Designing a nanobody against a Brix domain protein

A methionine sits on one strand of this target, its flexible, oily side chain lying between a proline-containing stretch and the charged tail of the chain. The target is a Brix domain-containing ribosomal biogenesis protein from Euryarchaeota, possibly a single domain of it, and the binder is a nanobody of 116 residues. Every structure and outcome here is computed, and none is measured.

Target sequence: MTLVTTSRRSTLATRSIAKDLAFATGAGYLSRGKHGLREISDEHDLFIVFEQQRAGILMTLYREGEPCLMRIIKKHDTGVREGHLYRGIRTSDHELGGILEGTCTVDYLDHNDLVLAFDGPQKRCMTLILGRVLDDA

Starting binder: EVQLVESGGGLVQAGGSLRLFCAASGFTVSSSSIAWLRQAPGKRREWVALIDYEGDELYADSVKDRFTISRDNAKNTVSLQMNSLKPEDTAIYFCARQARGSRLLWGQGTQVTVSS

Co-folded model of the target and the binder:
């Protein structure tokens, strides 16, 4: 089962994004506390960590205990869902989508930016604009 | 072929400083994003610091304000200045870039040991 968590010293915004992504994907959410990444990786083949950075919120996906994808959240918008709850994610990010296809439903969007959208509880919906952090020019 | 070679590791006392170097061949660091990762004994590899191709720097909370990543385009290297070192910083340090398919490419690593 996939797990979503944050760094040990996280903001409310960072935790909210992490919780809503866990909700949307059917992943577990872990309040980080004193848990180490080794402890998490021993029980979870795929996990996602959100961490506040100067440039934005860093999202790191870990597979088999190693980081496999990193994205910076440049912008996030929270809104109110007007339709039925959508289970899974919608994204223009094919690398992220490819990793998550084994965990949840992934619908691909055609968009110039890297977008990740998902529904949270109580009619919340989120849209994230992602940036690459290990890409080349 | 594309290679990364880490150097500059060693033994240092707590509170001390050390500078690591990542020499790149087969590509230019000026147009590349480079990360430093570390692996402590018995632990998983973790991200430490990153400099993107536009020059923005990112740091893990555990090293923020103590470590500085920088790029030397003339030497085609990326370095990691590590100050106020703690025993918890003891690890093999790797520099890495993204390869195709969202995989990381890293070198053989350089050992840093911080004695109390």
């Amino acid at each position: 089962m996939t797990l979503v968590t944050t760094s040990r010293r996280s903001t409310l915004a960072t935790r909210s994004i992490a919780k809503d992504l866990a909700f949307a994907t059917g992943a577990g959410y872990l309040s980080r506390g004193k848990h180490g990444l080794r402890e998490i990786s021993d029980e979870h083949d795929l996990f996602i960590v959100f961490e506040q950075q100067r440039a934005g919120i860093l999202m790191t996906l870990y597979r088999e205990g190693e980081p496999c994808l990193m994205r910076i959240i440049k912008k996030h918008d929270t809104g109110v869902r007007e339709g039925h709850l959508y289970r899974g994610i919608r994204t223009s990010d094919h690398e992220l989508g490819g990793i998550l296809e084994g965990t949840c439903t992934v619908d691909y969007l055609d968009h110039n930016d890297l977008v990740l959208a998902f529904d949270g509880p109580q009619k919340r919906c989120m849209t994230l604009i992602l940036g690459r952090v290990l890409d080349d020019a | 072929e594309v290679q990364l070679v880490e150097s500059g590791g060693g033994l240092v006392q707590a509170g001390g400083s050390l500078r690591l170097f990542c020499a790149a061949s087969g590509f230019t660091v000026s147009s590349s994003s480079i990360a430093w990762l570390r692996q402590a004994p018995g632990k998983r590899r973790e991200w430490v610091a990153l400099i993107d191709y536009e020059g923005d720097e990112l740091y893990a909370d555990s090293v923020k304000d103590r470590f500085t990543i920088s790029r030397d385009n003339a030497k085609n290297t990326v370095s990691l200045q590590m100050n106020s070192l703690k025993p918890e910083d003891t690890a093999i340090y790797f520099c890495a870039r993204q390869a195709r398919g969202s995989r990381l490419l890293w070198g053989q690593g350089t050992q840093v040991t911080v004695s109390s």

Residues are numbered sequentially along each chain, with no antibody numbering scheme. In the starting model, the binder's Trp47 and Leu50 rest against that methionine, the target's Met70. The binder's framework residues Arg44 and Arg45 form salt bridges with the target's Asp42 and Glu66, while its three CDR loops meet the tail, from Val133 to Ala137. Each design makes one substitution in the incumbent, the best design so far.

Would changing the binder's serine 31 to arginine weaken or strengthen binding? Prediction: stronger, most likely. This CDR1 position keeps its backbone hydrogen bond to the target's Ala137, and the longer side chain now lies against that residue too. The added contact may explain the gain, although contacts with the target's Pro67, Glu51 and Glu95 disappear elsewhere. This design becomes the incumbent.

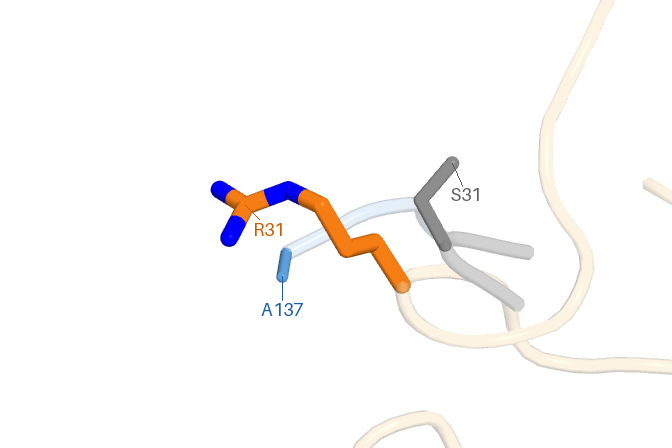
Serine 31 to arginine beside the target's Ala137, with the old side chain gray, the new one orange and the target blue. In every panel, a dashed line is a polar contact in that particular model; the discussion ignores those that don't recur across predictions.

With leucine 58 changed to isoleucine, does the binder become less sticky? Prediction: yes, less sticky. The CDR2 leucine touches the target's Gln53 and the target's own Leu58, but the variant has no reliable modelled placement. Isoleucine is the same size and branches closer to the backbone, which may crowd these strand residues. The incumbent stays.

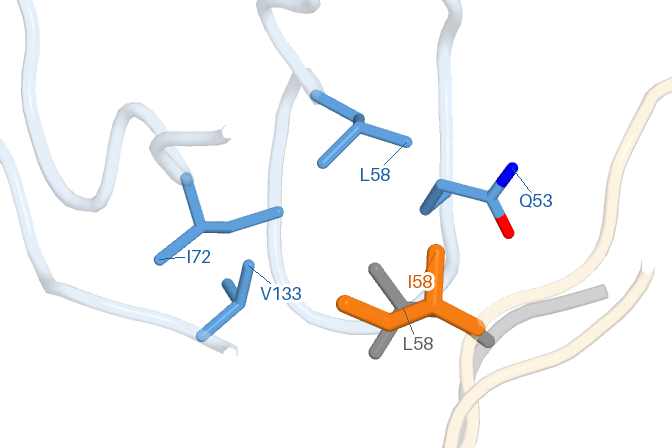
Leucine 58 to isoleucine, with the target's Gln53, Leu58, Ile72 and Val133.

Is leucine 104 to isoleucine worth making in the binder? Prediction: probably not, as binding falls steeply. The CDR3 leucine only grazes the target's Pro67 and Leu134, yet with isoleucine the complex takes no dependable shape. Such light contacts do not explain so large a loss, and the shape of the loop itself may be involved. Leucine is kept.

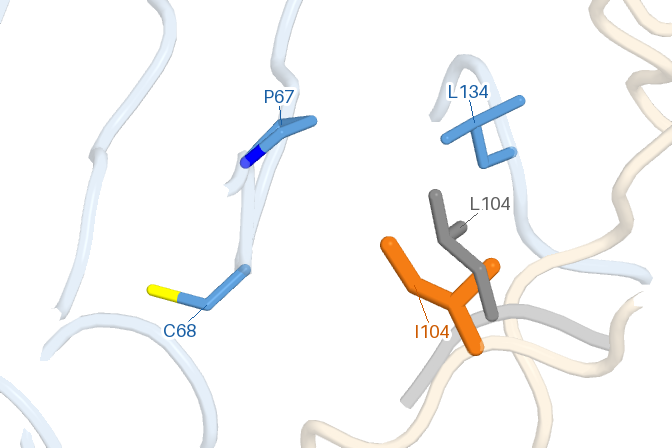
Leucine 104 to isoleucine near the target's Pro67, Cys68 and Leu134.

If we change glutamine 98 to arginine, does the binder hold on any differently? Prediction: not really, it holds about as before. Both CDR3 side chains lie against the target's Leu134. Arginine adds salt bridges to the target's Glu95 and Asp135 but also approaches its positive Arg132, so attraction and repulsion may cancel. Elsewhere, one hydrogen bond is gained and another lost. The incumbent keeps glutamine.

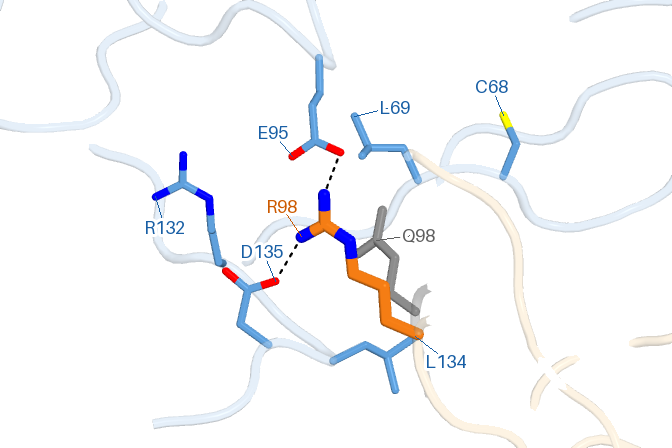
Glutamine 98 to arginine, with target residues including Glu95, Arg132, Leu134 and Asp135.

Would the binder's tyrosine 53 to glutamine be a gain or a loss? Prediction: a large loss of binding. The CDR2 tyrosine rests on the target's Asp136 and Ala137, whereas the glutamine variant cannot be docked with confidence. A broad ring plausibly gives the tail a surface to settle against, which a slim polar chain cannot supply. Tyrosine stays.

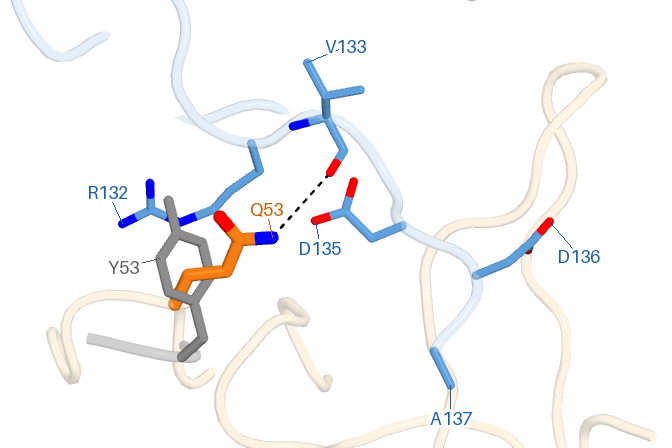
Tyrosine 53 to glutamine beside the target's Arg132, Val133, Asp135, Asp136 and Ala137.

Does changing the binder's arginine 31 to tryptophan impair binding? Prediction: yes, binding is impaired. Arginine has both backbone and packing contacts with the target's Ala137, and with tryptophan the binder's position becomes uncertain. Bulk alone seems insufficient, and a flexible, positive chain may suit the acidic tail better than a rigid ring. Arginine remains.

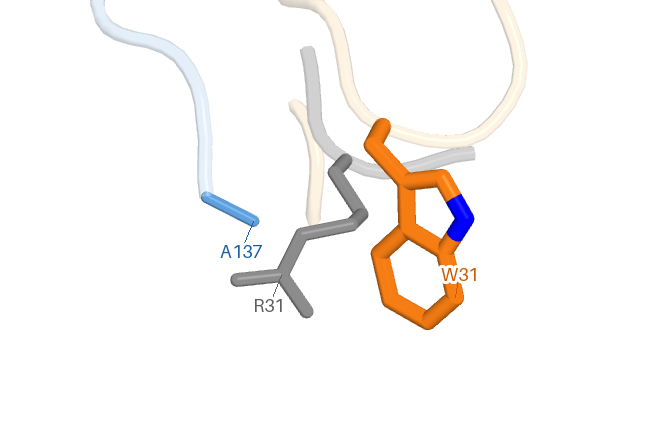
Arginine 31 to tryptophan next to the target's Ala137.

Would the binder hold more weakly or more strongly with leucine 104 changed to valine? Prediction: much more weakly. Leucine's faint contacts with the target's Pro67 and Leu134 again give way to an unresolved complex. Valine and isoleucine both branch at the first side-chain carbon, which suggests that this part of CDR3 tolerates bulk near its backbone poorly. The incumbent stands.

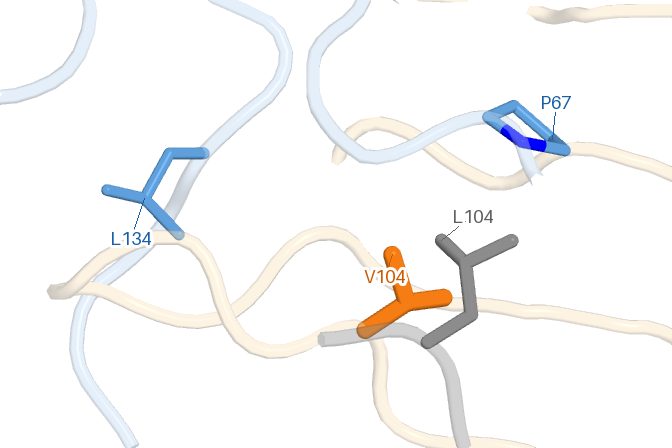
Leucine 104 to valine, with the target's Pro67 and Leu134.

Does serine 33 to lysine make the binder less sticky? Prediction: yes, far less. The small CDR1 serine hydrogen-bonds to the target's backbone at Val133 and Asp135 and nestles against Leu134. The lysine variant yields no trustworthy arrangement. Acidic residues are nearby, but a long side chain probably cannot fit where the two chains come so close. Serine is retained.

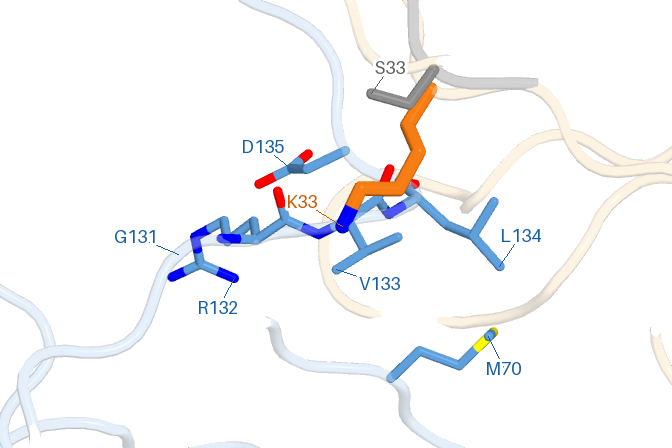
Serine 33 to lysine, laid onto the earlier design's pose, with the target's Met70 and Gly131 through Asp135.

Is it worth changing the binder's alanine 96 to proline? Prediction: probably not, with a sharp drop in binding. This alanine at the base of CDR3 has no lasting contact with the target, and the proline variant finds no convincing position. Contacts offer no explanation. Proline restricts the backbone and removes a hydrogen bond donor, so it may distort the loop's support. Alanine stays.

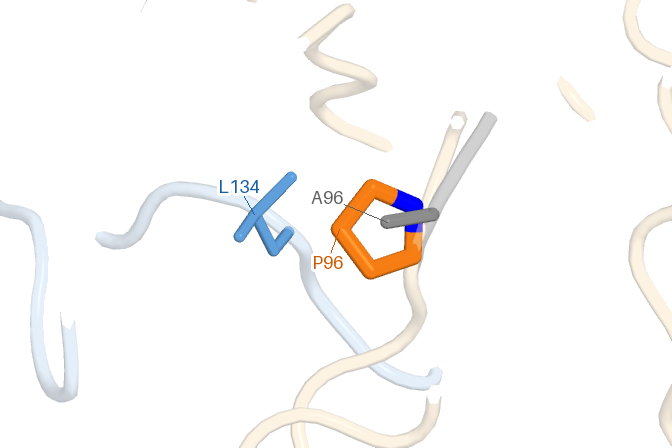
Alanine 96 to proline, with the target's Leu134.

If we change alanine 99 to serine, does the binder's grip change? Prediction: yes, it holds on far better. The CDR3 alanine makes no consistent contact, and serine only brushes the target's Glu95, but the binder shifts on the target. The binder's Asp52 now meets the target's Ile72 and forms a salt bridge with Lys74, and the binder's Leu37 returns to Pro67. Meanwhile, its Arg31 lets go of Ala137 and its Ser33 loses the hydrogen bond to Val133.

The gain probably comes from this new seating, though the contacts do not show how serine brings it about. This design becomes the incumbent.

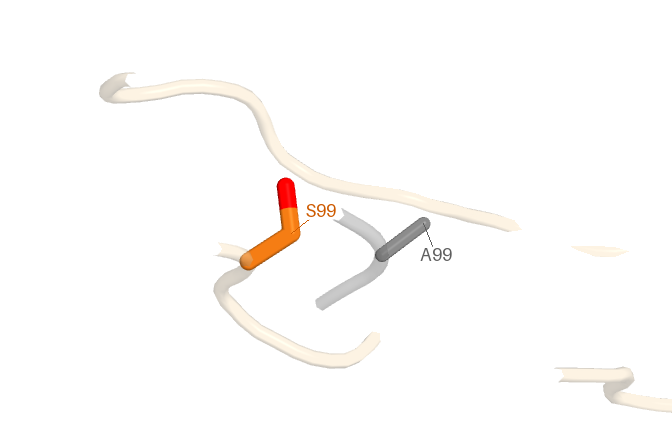
Alanine 99 to serine, with no target residue close enough to be drawn.

Would the binder's arginine 31 to phenylalanine be a gain or a loss? Prediction: a large loss of binding. Arginine now only skims the target's Leu134, and phenylalanine makes no stable contact. Farther away, the binder loses its salt bridge between Asp52 and the target's Lys74, along with packing from its Leu50 and Leu58. As with tryptophan, a ring seems a poor replacement for the charged chain, here apparently unsettling CDR2 as well. Arginine is kept.

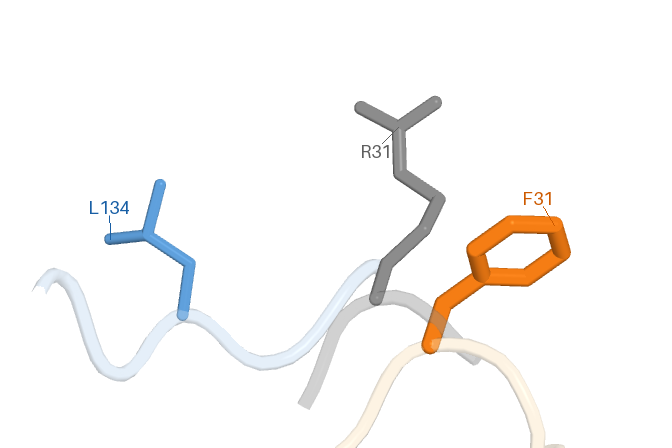
Arginine 31 to phenylalanine near the target's Leu134.

Does the binder's leucine 58 to alanine impair binding? Prediction: no, it improves binding. Leucine touches the target's Gln53, Leu58 and Ile72, and alanine keeps only Gln53. However, the binder's Arg45, Tyr53 and Asp56 gain packing against the target's Glu66, Leu134 and Lys74, respectively, while its Leu104 loses a backbone hydrogen bond to Cys68. A small side chain may let the neighbors settle closer, which also fits the poor result with isoleucine. This design becomes the incumbent.

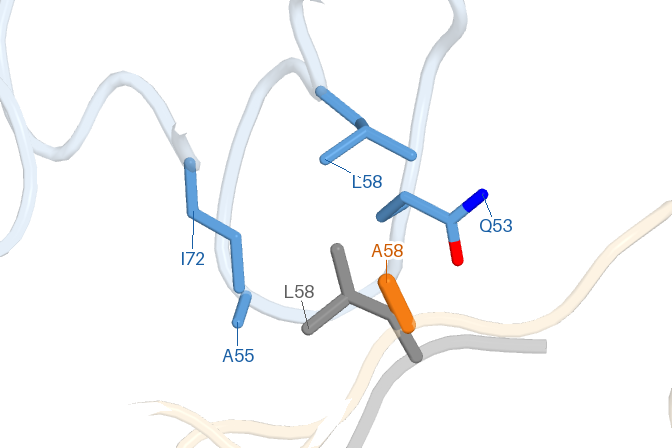
Leucine 58 to alanine, with the target's Gln53, Ala55, Leu58 and Ile72.

Would changing the binder's aspartate 52 to asparagine weaken or strengthen its hold? Prediction: much weaker, most likely. The CDR2 aspartate lies against the target's Ile72 and pairs with Lys74, while the asparagine variant has no well-defined binding position. The two side chains are nearly the same shape, so the missing negative charge is the likely cause. Aspartate stays.

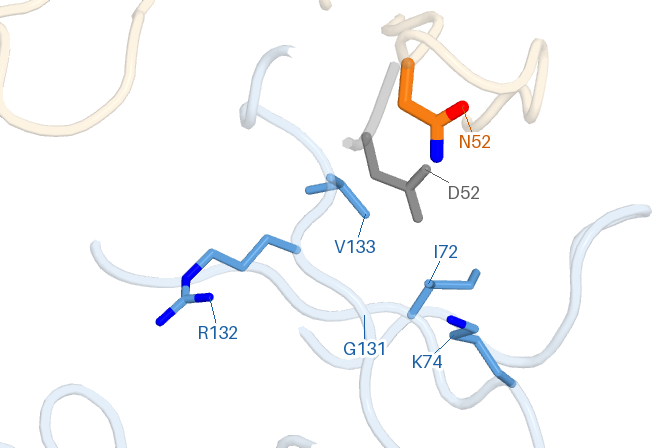
Aspartate 52 to asparagine, with target residues including Ile72, Lys74 and Arg132.

With glutamate 57 changed to aspartate, is the binder less sticky? Prediction: no, about equally sticky. The CDR2 glutamate lightly touches the target's Gln53, Ala55 and Ile72, and aspartate reaches just the latter two. A new hydrogen bond from the backbone of the binder's Gly101 to the target's Glu95 brings no evident benefit. Length seems to matter little at this peripheral position, and the incumbent is unchanged.

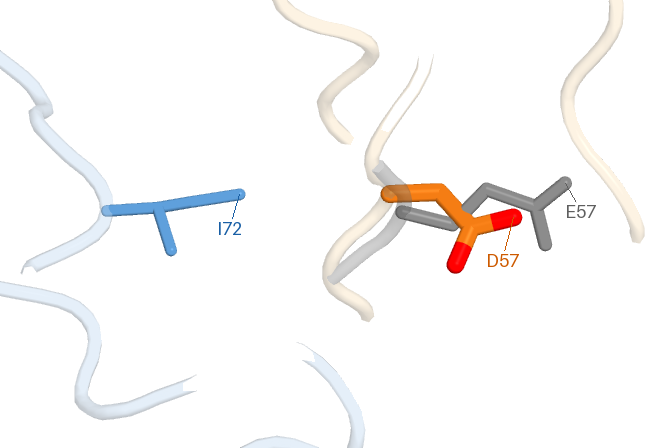
Glutamate 57 to aspartate beside the target's Ile72.

Is the binder's tyrosine 53 to phenylalanine worth making? Prediction: not for binding, which hardly changes. Tyrosine now rests on the target's Arg132 and Leu134. Phenylalanine keeps the Arg132 contact, while the binder's Gln98 loses its packing on the target's Met70. Taken with the glutamine result from the earlier pose, this suggests that the ring matters more than the hydroxyl. The incumbent keeps tyrosine.

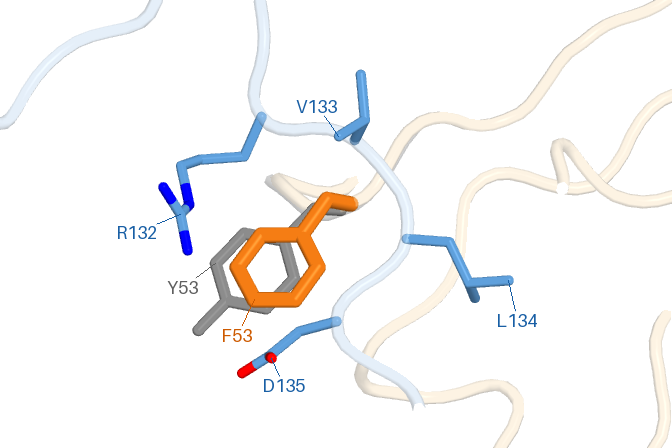
Tyrosine 53 to phenylalanine beside the target's Arg132 through Asp135.

If we change leucine 104 to methionine, does the binder hold on differently? Prediction: yes, it holds on better. Leucine at this point lies against the target's Cys68, and methionine extends that contact to Pro67 and Met70. Its flexible, unbranched chain can plausibly spread along this nonpolar strand surface without the near-backbone bulk of isoleucine or valine. This design becomes the incumbent.

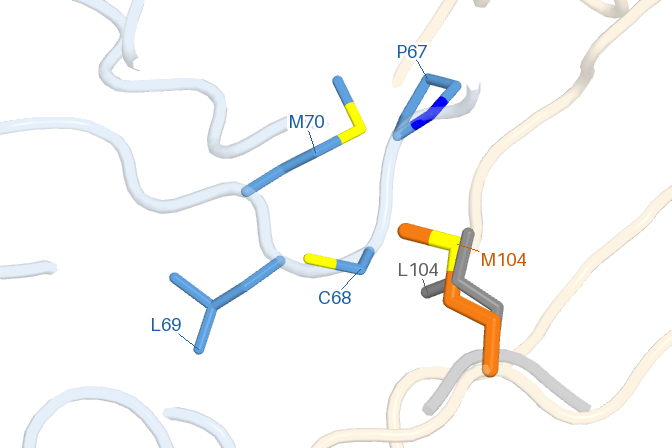
Leucine 104 to methionine, with the target's Pro67, Cys68, Leu69 and Met70.

That incumbent is the best design overall. It carries serine 31 to arginine, leucine 58 to alanine, alanine 99 to serine and leucine 104 to methionine. It is predicted to bind far better than the starting binder, and its interface is modelled with confidence.

Final binder: EVQLVESGGGLVQAGGSLRLFCAASGFTVSRSSIAWLRQAPGKRREWVALIDYEGDEAYADSVKDRFTISRDNAKNTVSLQMNSLKPEDTAIYFCARQSRGSRMLWGQGTQVTVSS

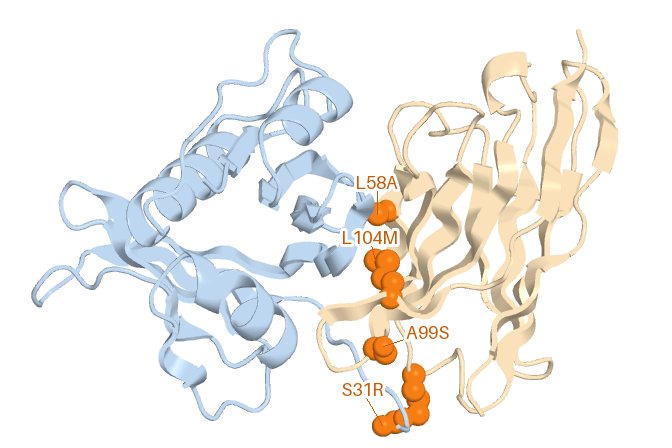
The whole final complex, with the target pale blue, the binder pale orange and the side chains that differ from the start as orange spheres.

The predictions favor a nonpolar center with matching charges around it. In the final model, the binder's Leu37, Trp47, Leu50 and Met104 together cover the target's Pro67, Cys68, Leu58, Met70 and Ile72. The target's Lys74 draws the binder's Asp52, Glu54 and Asp56, and the charge at position 52 appears especially important. The target's Asp42, Glu66, Asp135 and Asp136 pair with the binder's arginines 44, 45, 97 and 31, respectively, although only the last of these is tested by substitution.

On the binder, the predictions also favor an aromatic ring at 53, small side chains at 33 and 58, serine at 99 and a long, unbranched nonpolar chain at 104. They argue against rings at 31, lysine at 33, a neutral amide at 52 or 53, proline at 96, and branching next to the backbone at 58 or 104. Extra salt bridges from position 98 bring no predicted benefit, perhaps because the target's Arg132 lies so close.